# Changing a minibinder against a Roseobacteraceae thermonuclease

The binder covers a mostly helical surface of a thermonuclease from Roseobacteraceae, where methionine, phenylalanine and several alanines form a nonpolar patch bordered by charged side chains. All structures and outcomes here are computed rather than measured, and real binding may differ.

Target sequence: MIRAALVAAVVLGGCTPLPPTAVAYVPTRANAVCAITEVVDGDTLRLSCTEGRGGTVRLVGFDTPETYRPGCAAEKARGEMAKRFLEAHLRQARVIRPDYQGKDKYKRLLVRFEVDGTNLAKTMVDARLAVPYAGGKRIDWCRKLAA

Starting binder, 68 residues: QYNDYDDDDDDEMKRMIYRPMMELMAELIRRLRRAIAAYRAGDGGGEDEVRSLLEMLREIMKFFLEYQ

Structure prediction before any mutation:
């Protein structure tokens, strides 16, 4: 006659389970589907994945100064700072959540990262190492840094 | 009334920035010393490298002053 409704709904706010496709930084190898093998610059990295697929990633939501063909010394220096900050941030990360958004015309993976609960674009912009970016024409970093 | 505008976030960001930037500066200083030695030895390419490294170190110091 009486139904036994066992409701075990335990909602623990603030704790998000690690996804099975979590990204981890090498050499602090975790049991992840993808490992970051190189930070190329402040918005570009390389992934190696256990299932044989990987490649160059363009991190979405922000743009950093160029280190390869910079327009000026200030751009090169700020680009190197962005690269080193990103390396350190990702190396110390406990949880990296990728949000895969397709590929660009150069076959780079377009990925939004959430690092330890925070949008990576916000972290990079707040550090003054990046600007918000949604595609299209990049700013002139040399002009911005001269101001 | 507590004022929590940006103070805790700013301190956390400074801690996140400090170590990687200090490590970069140390690396650039090591490269600069090597470039100065090469320039003094007459190896030819050292002047451009010395100038470039000094400009990078100056830009990093300017960046730190923004966080004072």
């Amino acid at each position: 006659m009486i139904r036994a409704a066992l409701v075990a709904a335990v909602v623990l706010g603030g704790c998000t389970p690690l996804p099975p496709t979590a990204v981890a930084y090498v050499p602090t190898r975790a049991n992840a589907v993808c490992a970051i093998t190189e930070v190329v610059d402040g918005d570009t990295l390389r992934l190696s994945c256990t299932e044989g697929r990987g490649g160059t990633v363009r991190l979405v939501g922000f743009d950093t100064p160029e280190t390869y063909r910079p327009g000026c010394a200030a751009e090169k220096a700020r680009g190197e700072m962005a690269k080193r900050f990103l390396e350190a941030h990702l190396r110390q990360a406990r949880v990296i959540r990728p949000d895969y958004q397709g590929k660009d015309k150069y076959k780079r993976l377009l990925v939004r990262f959430e690092v330890d609960g925070t949008n990576l674009a916000k972290t990079m912009v707040d550090a003054r190492l990046a600007v918000p970016y949604a595609g299209g024409k990049r700013i002139d970093w040399c002009r911005k840094l001269a101001a | 009334q507590y004022n929590d505008y940006d103070d805790d976030d700013d301190d956390e960001m400074k801690r996140m920035i400090y170590r990687p930037m200090m490590e970069l500066m140390a690396e650039l200083i090591r490269r600069l010393r090597r470039a100065i030695a090469a320039y003094r030895a007459g190896d030819g390419g050292g002047e451009d490298e010395v100038r470039s490294l000094l400009e990078m170190l100056r830009e990093i110091m300017k960046f730190f002053l923004e966080y004072q």

The binder's first helix lies over target Met81 and Phe85, while its second runs from target Ala73 to the loop carrying Arg128. Each variant is made from, and compared with, the template, meaning the best design so far. All changes are in the binder.

## Glu27→Arg, Glu55→Ala and Phe63→Met

Q: Do Glu27→Arg, Glu55→Ala and Phe63→Met leave binding unchanged?

A: No, predicted binding drops sharply. In the template, Glu27 forms a salt bridge with target Arg84, Glu55 touches target Ala73, and Phe63 nestles among target Arg78, Met81, Arg128 and Leu129. The variant cannot be placed reliably. Repulsion between arginines and loss of the ring are both plausible causes, but neither is isolated.

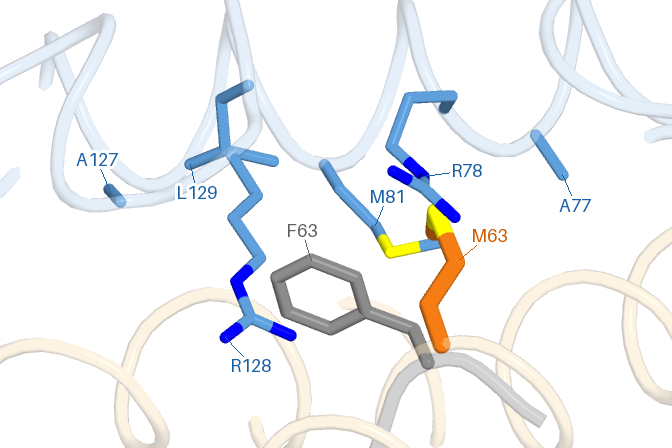
Phe63→Met overlaid on the template's pose, with the old side chain gray, the new one orange, and target residues including Arg78, Met81 and Arg128 blue. Here and below, any dashes link polar atoms that lie close in one sampled model; the text follows the consensus of the predictions, so the two can differ.

## Met13→Leu, Glu27→Asp and Phe63→Ala

Q: Can Met13→Leu, Glu27→Asp and Phe63→Ala be regarded as beneficial?

A: No, they are predicted to be detrimental. Asp27 keeps the salt bridge to target Arg84. Leu13 still meets target Asp126 and Ala127 but loses Phe85, and Ala63 reaches only target Met81. Reduced nonpolar contact at either position may explain the decline.

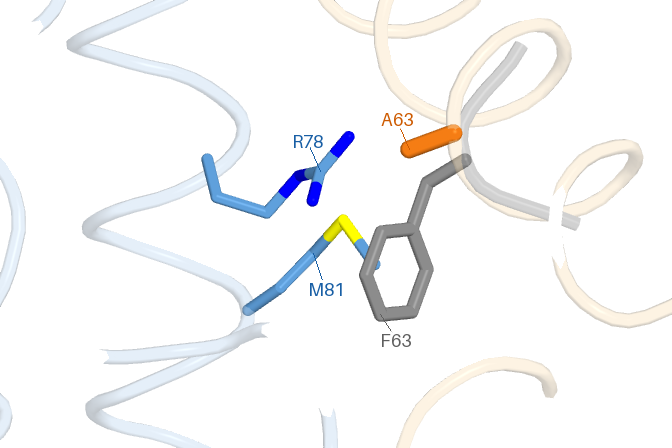
Phe63→Ala beside target Arg78 and Met81.

## Leu24→Ala, Glu66→Lys and Tyr67→Phe

Q: Is it correct that the variant with Leu24→Ala, Glu66→Lys and Tyr67→Phe outperforms the template?

A: Incorrect; it is predicted to underperform badly, with no dependable binding position. Leu24 ordinarily rests against target Glu80, Met81 and Arg84, Glu66 pairs with target Arg78, and Tyr67 hydrogen-bonds to the target backbone at Asp126 and Ala127. The changes shrink a side chain, reverse a charge and remove a hydroxyl, any of which could contribute.

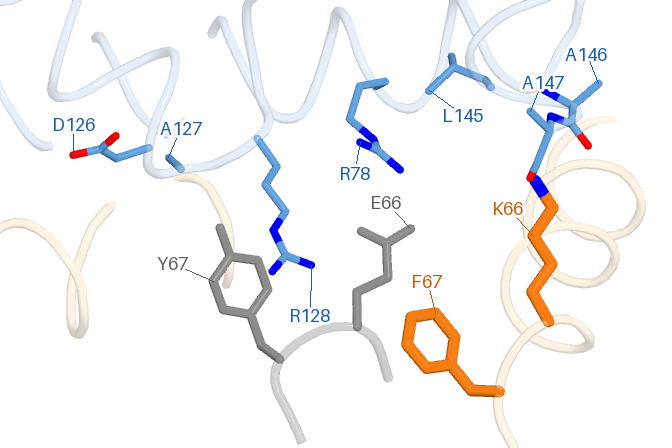
Tyr67→Phe and Glu66→Lys overlaid on the template's pose near target Arg78, Asp126, Ala127 and Arg128.

## Met13→Gly

Q: Should Met13→Gly be considered a downgrade from the template?

A: Yes, a large predicted downgrade. Met13 lies against target Phe85, Asp126 and Ala127, whereas glycine makes no lasting contact. Removing the side chain probably uncovers this patch, and glycine's flexibility may also loosen the first helix.

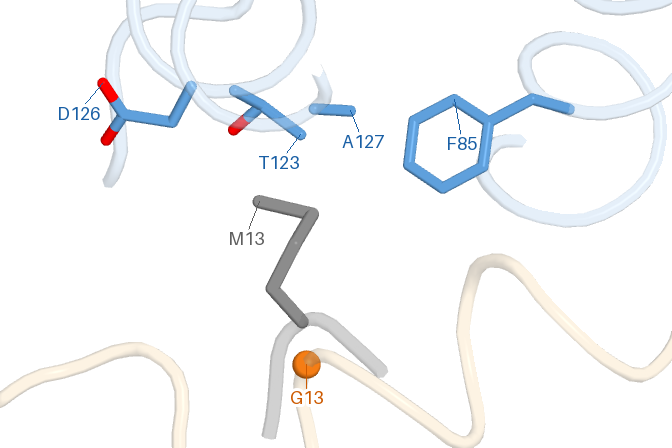
Met13→Gly beside target Phe85, Thr123, Asp126 and Ala127.

## Leu24→Phe, Phe63→His and Glu66→Arg

Q: Would Leu24→Phe, Phe63→His and Glu66→Arg hurt how this binder sticks?

A: Yes, they are predicted to hurt greatly, and no trustworthy complex emerges. Phe24 adds bulk where leucine meets target Met81, His63 brings a more polar ring toward that same methionine, and Arg66 replaces the partner of target Arg78 with a like charge. Their effects cannot be separated.

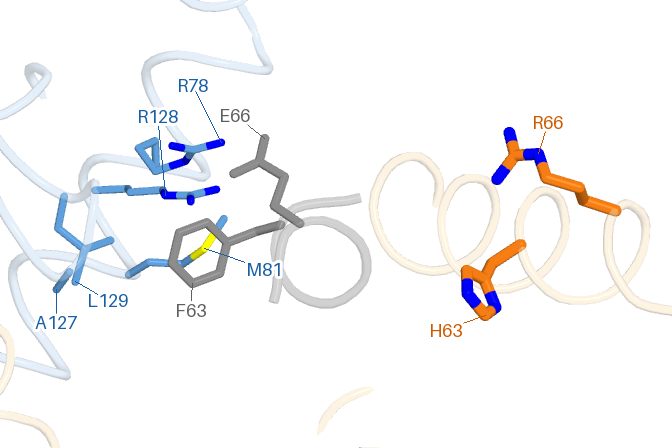
Phe63→His and Glu66→Arg overlaid on the template's pose near target Arg78, Met81 and Arg128.

## Met16→Ile

Q: Does Met16→Ile reduce how well the binder holds on?

A: Yes, the predicted hold is greatly reduced. Met16 contacts target Phe85 and His89, but with isoleucine the binder's placement becomes uncertain. Both residues are nonpolar, so shape is the likelier issue: a stiff, branched chain may not reach where flexible methionine does.

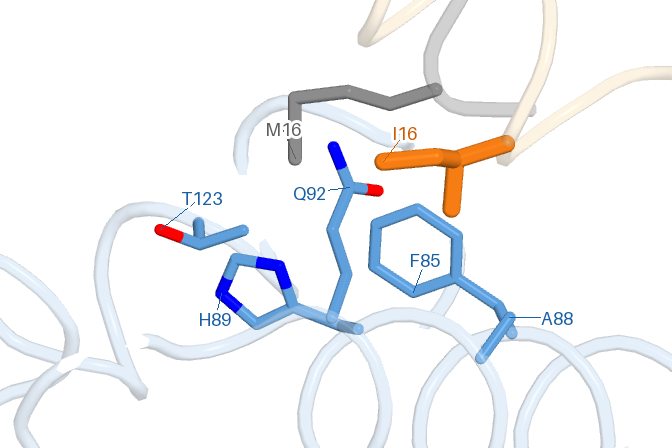
Met16→Ile near target Phe85, Ala88, His89 and Gln92.

## Glu66→Tyr

Q: Does Glu66→Tyr leave binding unchanged?

A: No, predicted binding goes down. The salt bridge with target Arg78 disappears and the tyrosine leans on target Arg128, which loses its contact with binder Phe63. The new ring may be competing with the existing one for that arginine.

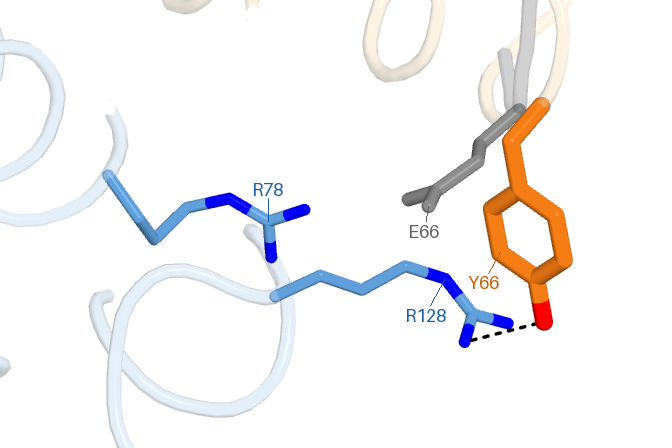
Glu66→Tyr beside target Arg78 and Arg128.

## Glu59→Thr

Q: Can Glu59→Thr be regarded as beneficial for engaging the target?

A: No, it is predicted to be highly detrimental. Glu59 lies across target Ala74 and Ala77, while the variant has no well-defined position. Threonine is shorter and branches next to the backbone, so it may miss the alanines or weaken the second helix.

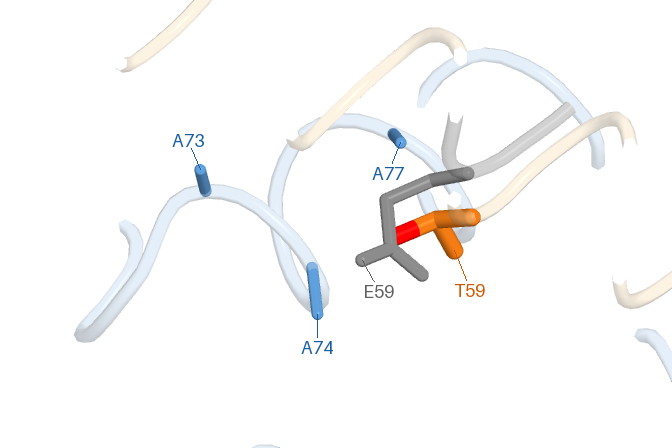
Glu59→Thr beside target Ala73, Ala74 and Ala77.

## Met21→Ala, Met56→Gln and Phe63→Gln

Q: Is it correct that the variant with Met21→Ala, Met56→Gln and Phe63→Gln outperforms the template?

A: Incorrect; its computed performance is far poorer, and its placement is unreliable. In the template, Met21 covers target Met81 and Phe85, Met56 meets target Lys76, Ala77 and Glu80, and Phe63 also touches target Met81. Making these positions small or polar together probably strips nonpolar contact from both helices.

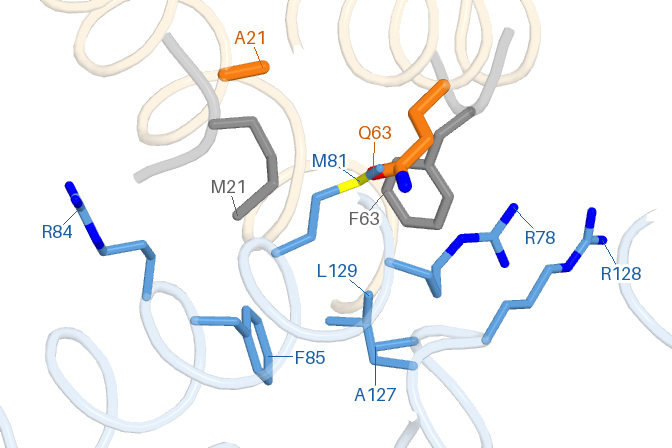
Phe63→Gln and Met21→Ala overlaid on the template's pose near target Arg78, Met81, Phe85 and Arg128.

## Glu66→Asp

Q: Should Glu66→Asp be considered a downgrade?

A: No, it is predicted to be essentially a lateral move, and the template stays. The salt bridge to target Arg78 gives way to a backbone hydrogen bond with target Arg128. That bridge therefore seems dispensable, suggesting that tyrosine's cost here comes from its bulk or its lack of negative charge.

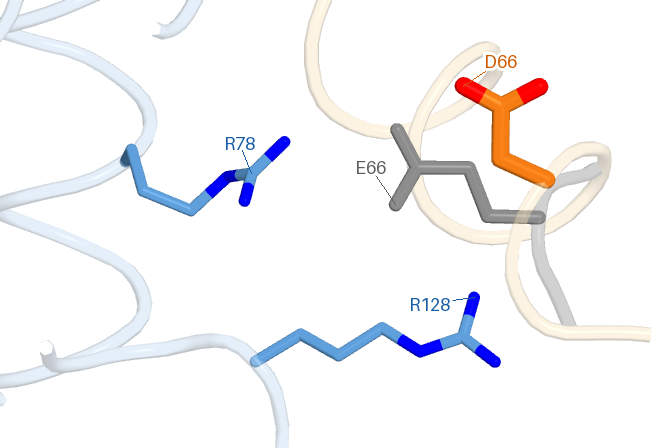
Glu66→Asp beside target Arg78 and Arg128.

## Glu55→Asp, Met56→Val and Phe63→Leu

Q: Would Glu55→Asp, Met56→Val and Phe63→Leu hurt binding?

A: Yes, they are predicted to hurt severely, leaving no credible arrangement on the target. Each change preserves chemical character but shortens a side chain that touches the target, at Ala73, Ala77 and Met81 respectively. Reach may matter along this helix, though no single change can be blamed.

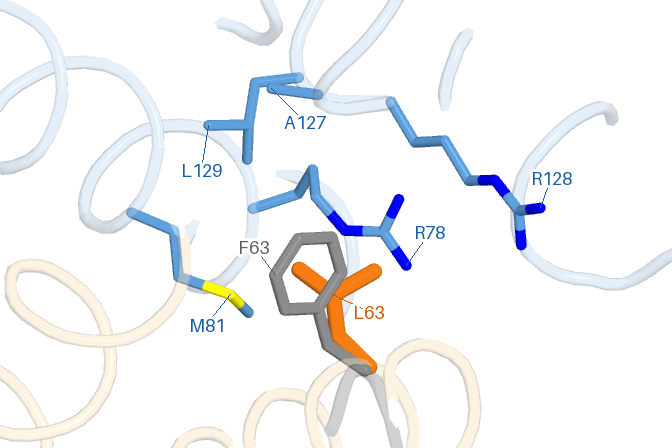
Phe63→Leu overlaid on the template's pose near target Arg78, Met81, Arg128 and Leu129.

## Gln1→Met, Asp4→Leu and Asp9→Lys

Q: Do Gln1→Met, Asp4→Leu and Asp9→Lys reduce the binder's hold?

A: No, the predicted hold becomes firmer, and this variant becomes the template. None of these positions touches the target consistently before or after, so contacts do not explain the gain. Easing repulsion within the binder's very acidic opening stretch might steady the first helix.

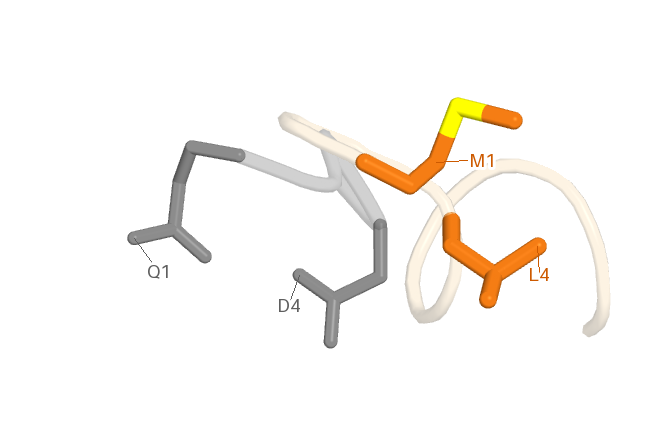
Gln1→Met and Asp4→Leu, with no target residue close enough to draw.

## Met13→Gly in the new template

Q: Does Met13→Gly leave binding unchanged in this setting?

A: No, predicted binding goes down again, though less steeply. Here Met13 touches target Asp126 and Ala127, and glycine loses both. Binder Glu59 gains a salt bridge to target Arg78, apparently too little to compensate.

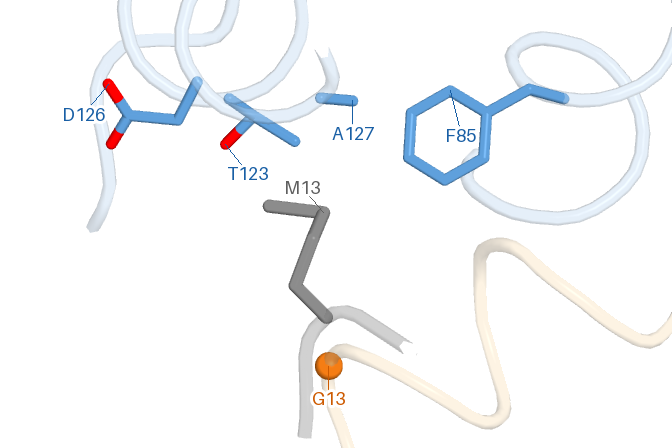
Met13→Gly near target Phe85, Thr123, Asp126 and Ala127.

## Pro20→Val

Q: Can Pro20→Val be regarded as beneficial?

A: Yes, it is predicted to be beneficial, and it joins the template. Proline touches target Arg84, Phe85 and Ala88; valine trades Ala88 for Met81. Elsewhere, binder Lys9 gains a hydrogen bond to target Thr118, binder Met16 and Met56 reach target Ala88 and Ala73 respectively, and binder Ile60 leaves target Met81. Proline lacks the backbone NH that helices use for hydrogen bonding, so replacing it may let the first helix settle more favorably.

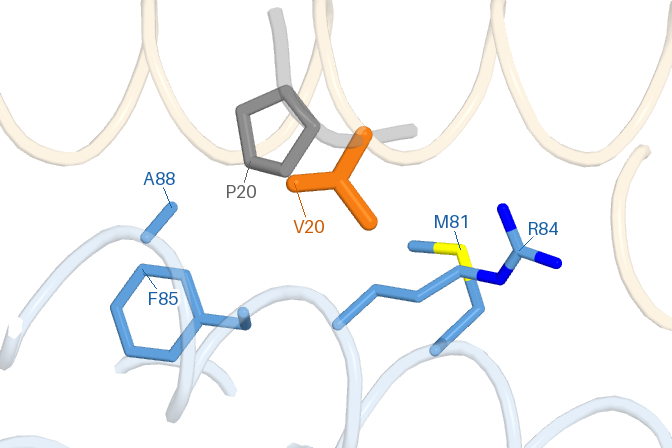
Pro20→Val beside target Met81, Arg84, Phe85 and Ala88.

## Glu23→Asp

Q: Is it correct that the Glu23→Asp variant outperforms the template?

A: Incorrect; predicted performance is on par, and the change is not kept. Neither side chain stays in touch with the target, which probably explains the tolerance. Binder Lys62 gains a hydrogen bond to the backbone of target Ala147 without evident benefit.

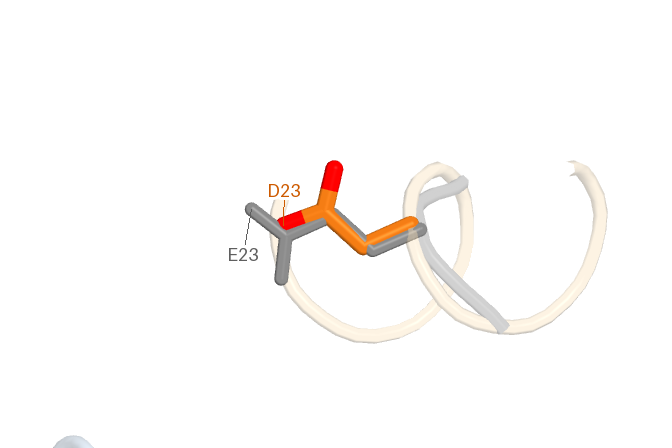
Glu23→Asp, with no target residue close enough to draw.

## Glu12→His

Q: Should Glu12→His be considered a downgrade?

A: No, the prediction is a lateral move, so the template stays. Glu12 only grazes target Gln92, whereas histidine hydrogen-bonds to it. Meanwhile, binder Met13 trades target Asp126 and Ala127 for His89. The gains and losses may cancel, or a bond at the rim may add little.

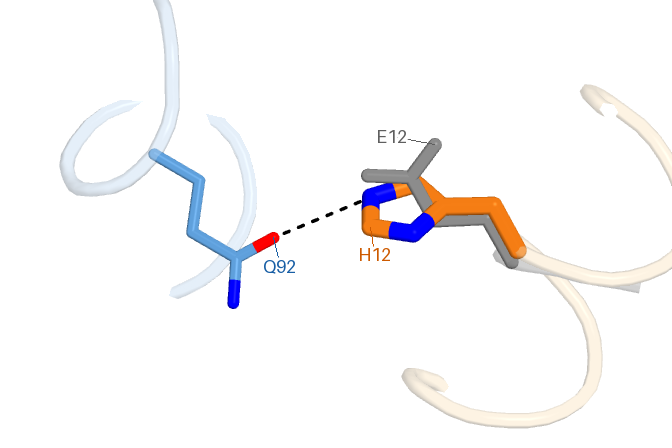
Glu12→His beside target Gln92.

## Lys9→Arg, Met16→Tyr and Leu24→Phe

Q: Do Lys9→Arg, Met16→Tyr and Leu24→Phe reduce the binder's hold?

A: Yes, the predicted hold is reduced. Position 9 moves its hydrogen bond from target Thr118 to the backbone of target Asp116. Tyr16 hydrogen-bonds to target Gln92 and the Ala88 backbone but loses His89, while Phe24 keeps leucine's partners. Binder Asp10 gains a salt bridge to target Lys122, yet binder Met13 leaves target Phe85, Asp126 and Ala127 for Thr123. Disturbed nonpolar fit may outweigh the added polar bonds.

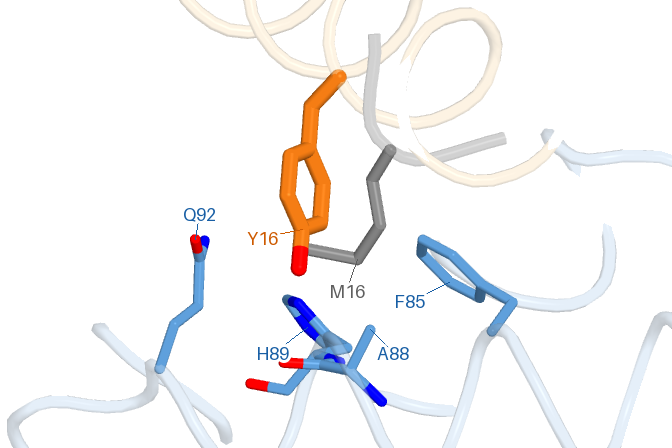
Met16→Tyr beside target Phe85, Ala88, His89 and Gln92.

## What this target wants

The best design carries Gln1→Met, Asp4→Leu, Asp9→Lys and Pro20→Val. It is predicted to bind far better than the start, with a confidently modelled interface.

Final sequence: MYNLYDDDKDDEMKRMIYRVMMELMAELIRRLRRAIAAYRAGDGGGEDEVRSLLEMLREIMKFFLEYQ

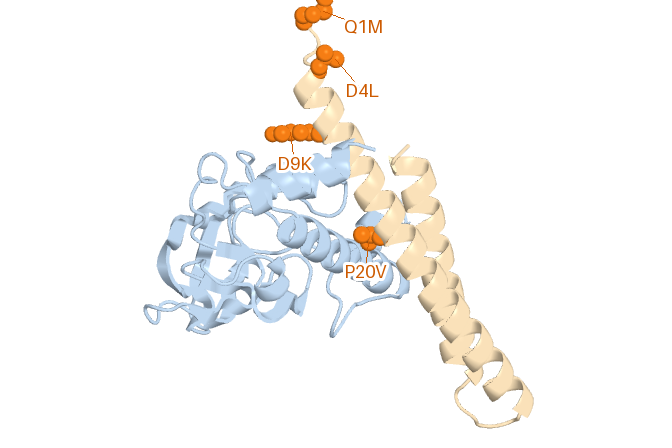
The final complex, with the target pale blue, the binder pale orange and side chains that differ from the start as orange spheres.

The predictions favor a nonpolar face over target Met81 and Phe85, built from binder Met13, Met16, Ile17, Val20, Met21, Leu24 and Phe63. Single changes support methionine over glycine at 13, methionine over isoleucine at 16, and valine over proline at 20. Phenylalanine appears preferred at 63, although every replacement comes with other changes.

Around that face, they favor glutamate over threonine at binder position 59 and either acid over tyrosine at 66, near target Arg78 and Arg128. An acid at binder position 27 facing target Arg84, and a less acidic start to the binder, also look suitable, on evidence from combined changes only. The predictions argue against shortening several contact residues together, placing positive charges opposite the target's arginines, or trading nonpolar fit for extra hydrogen bonds.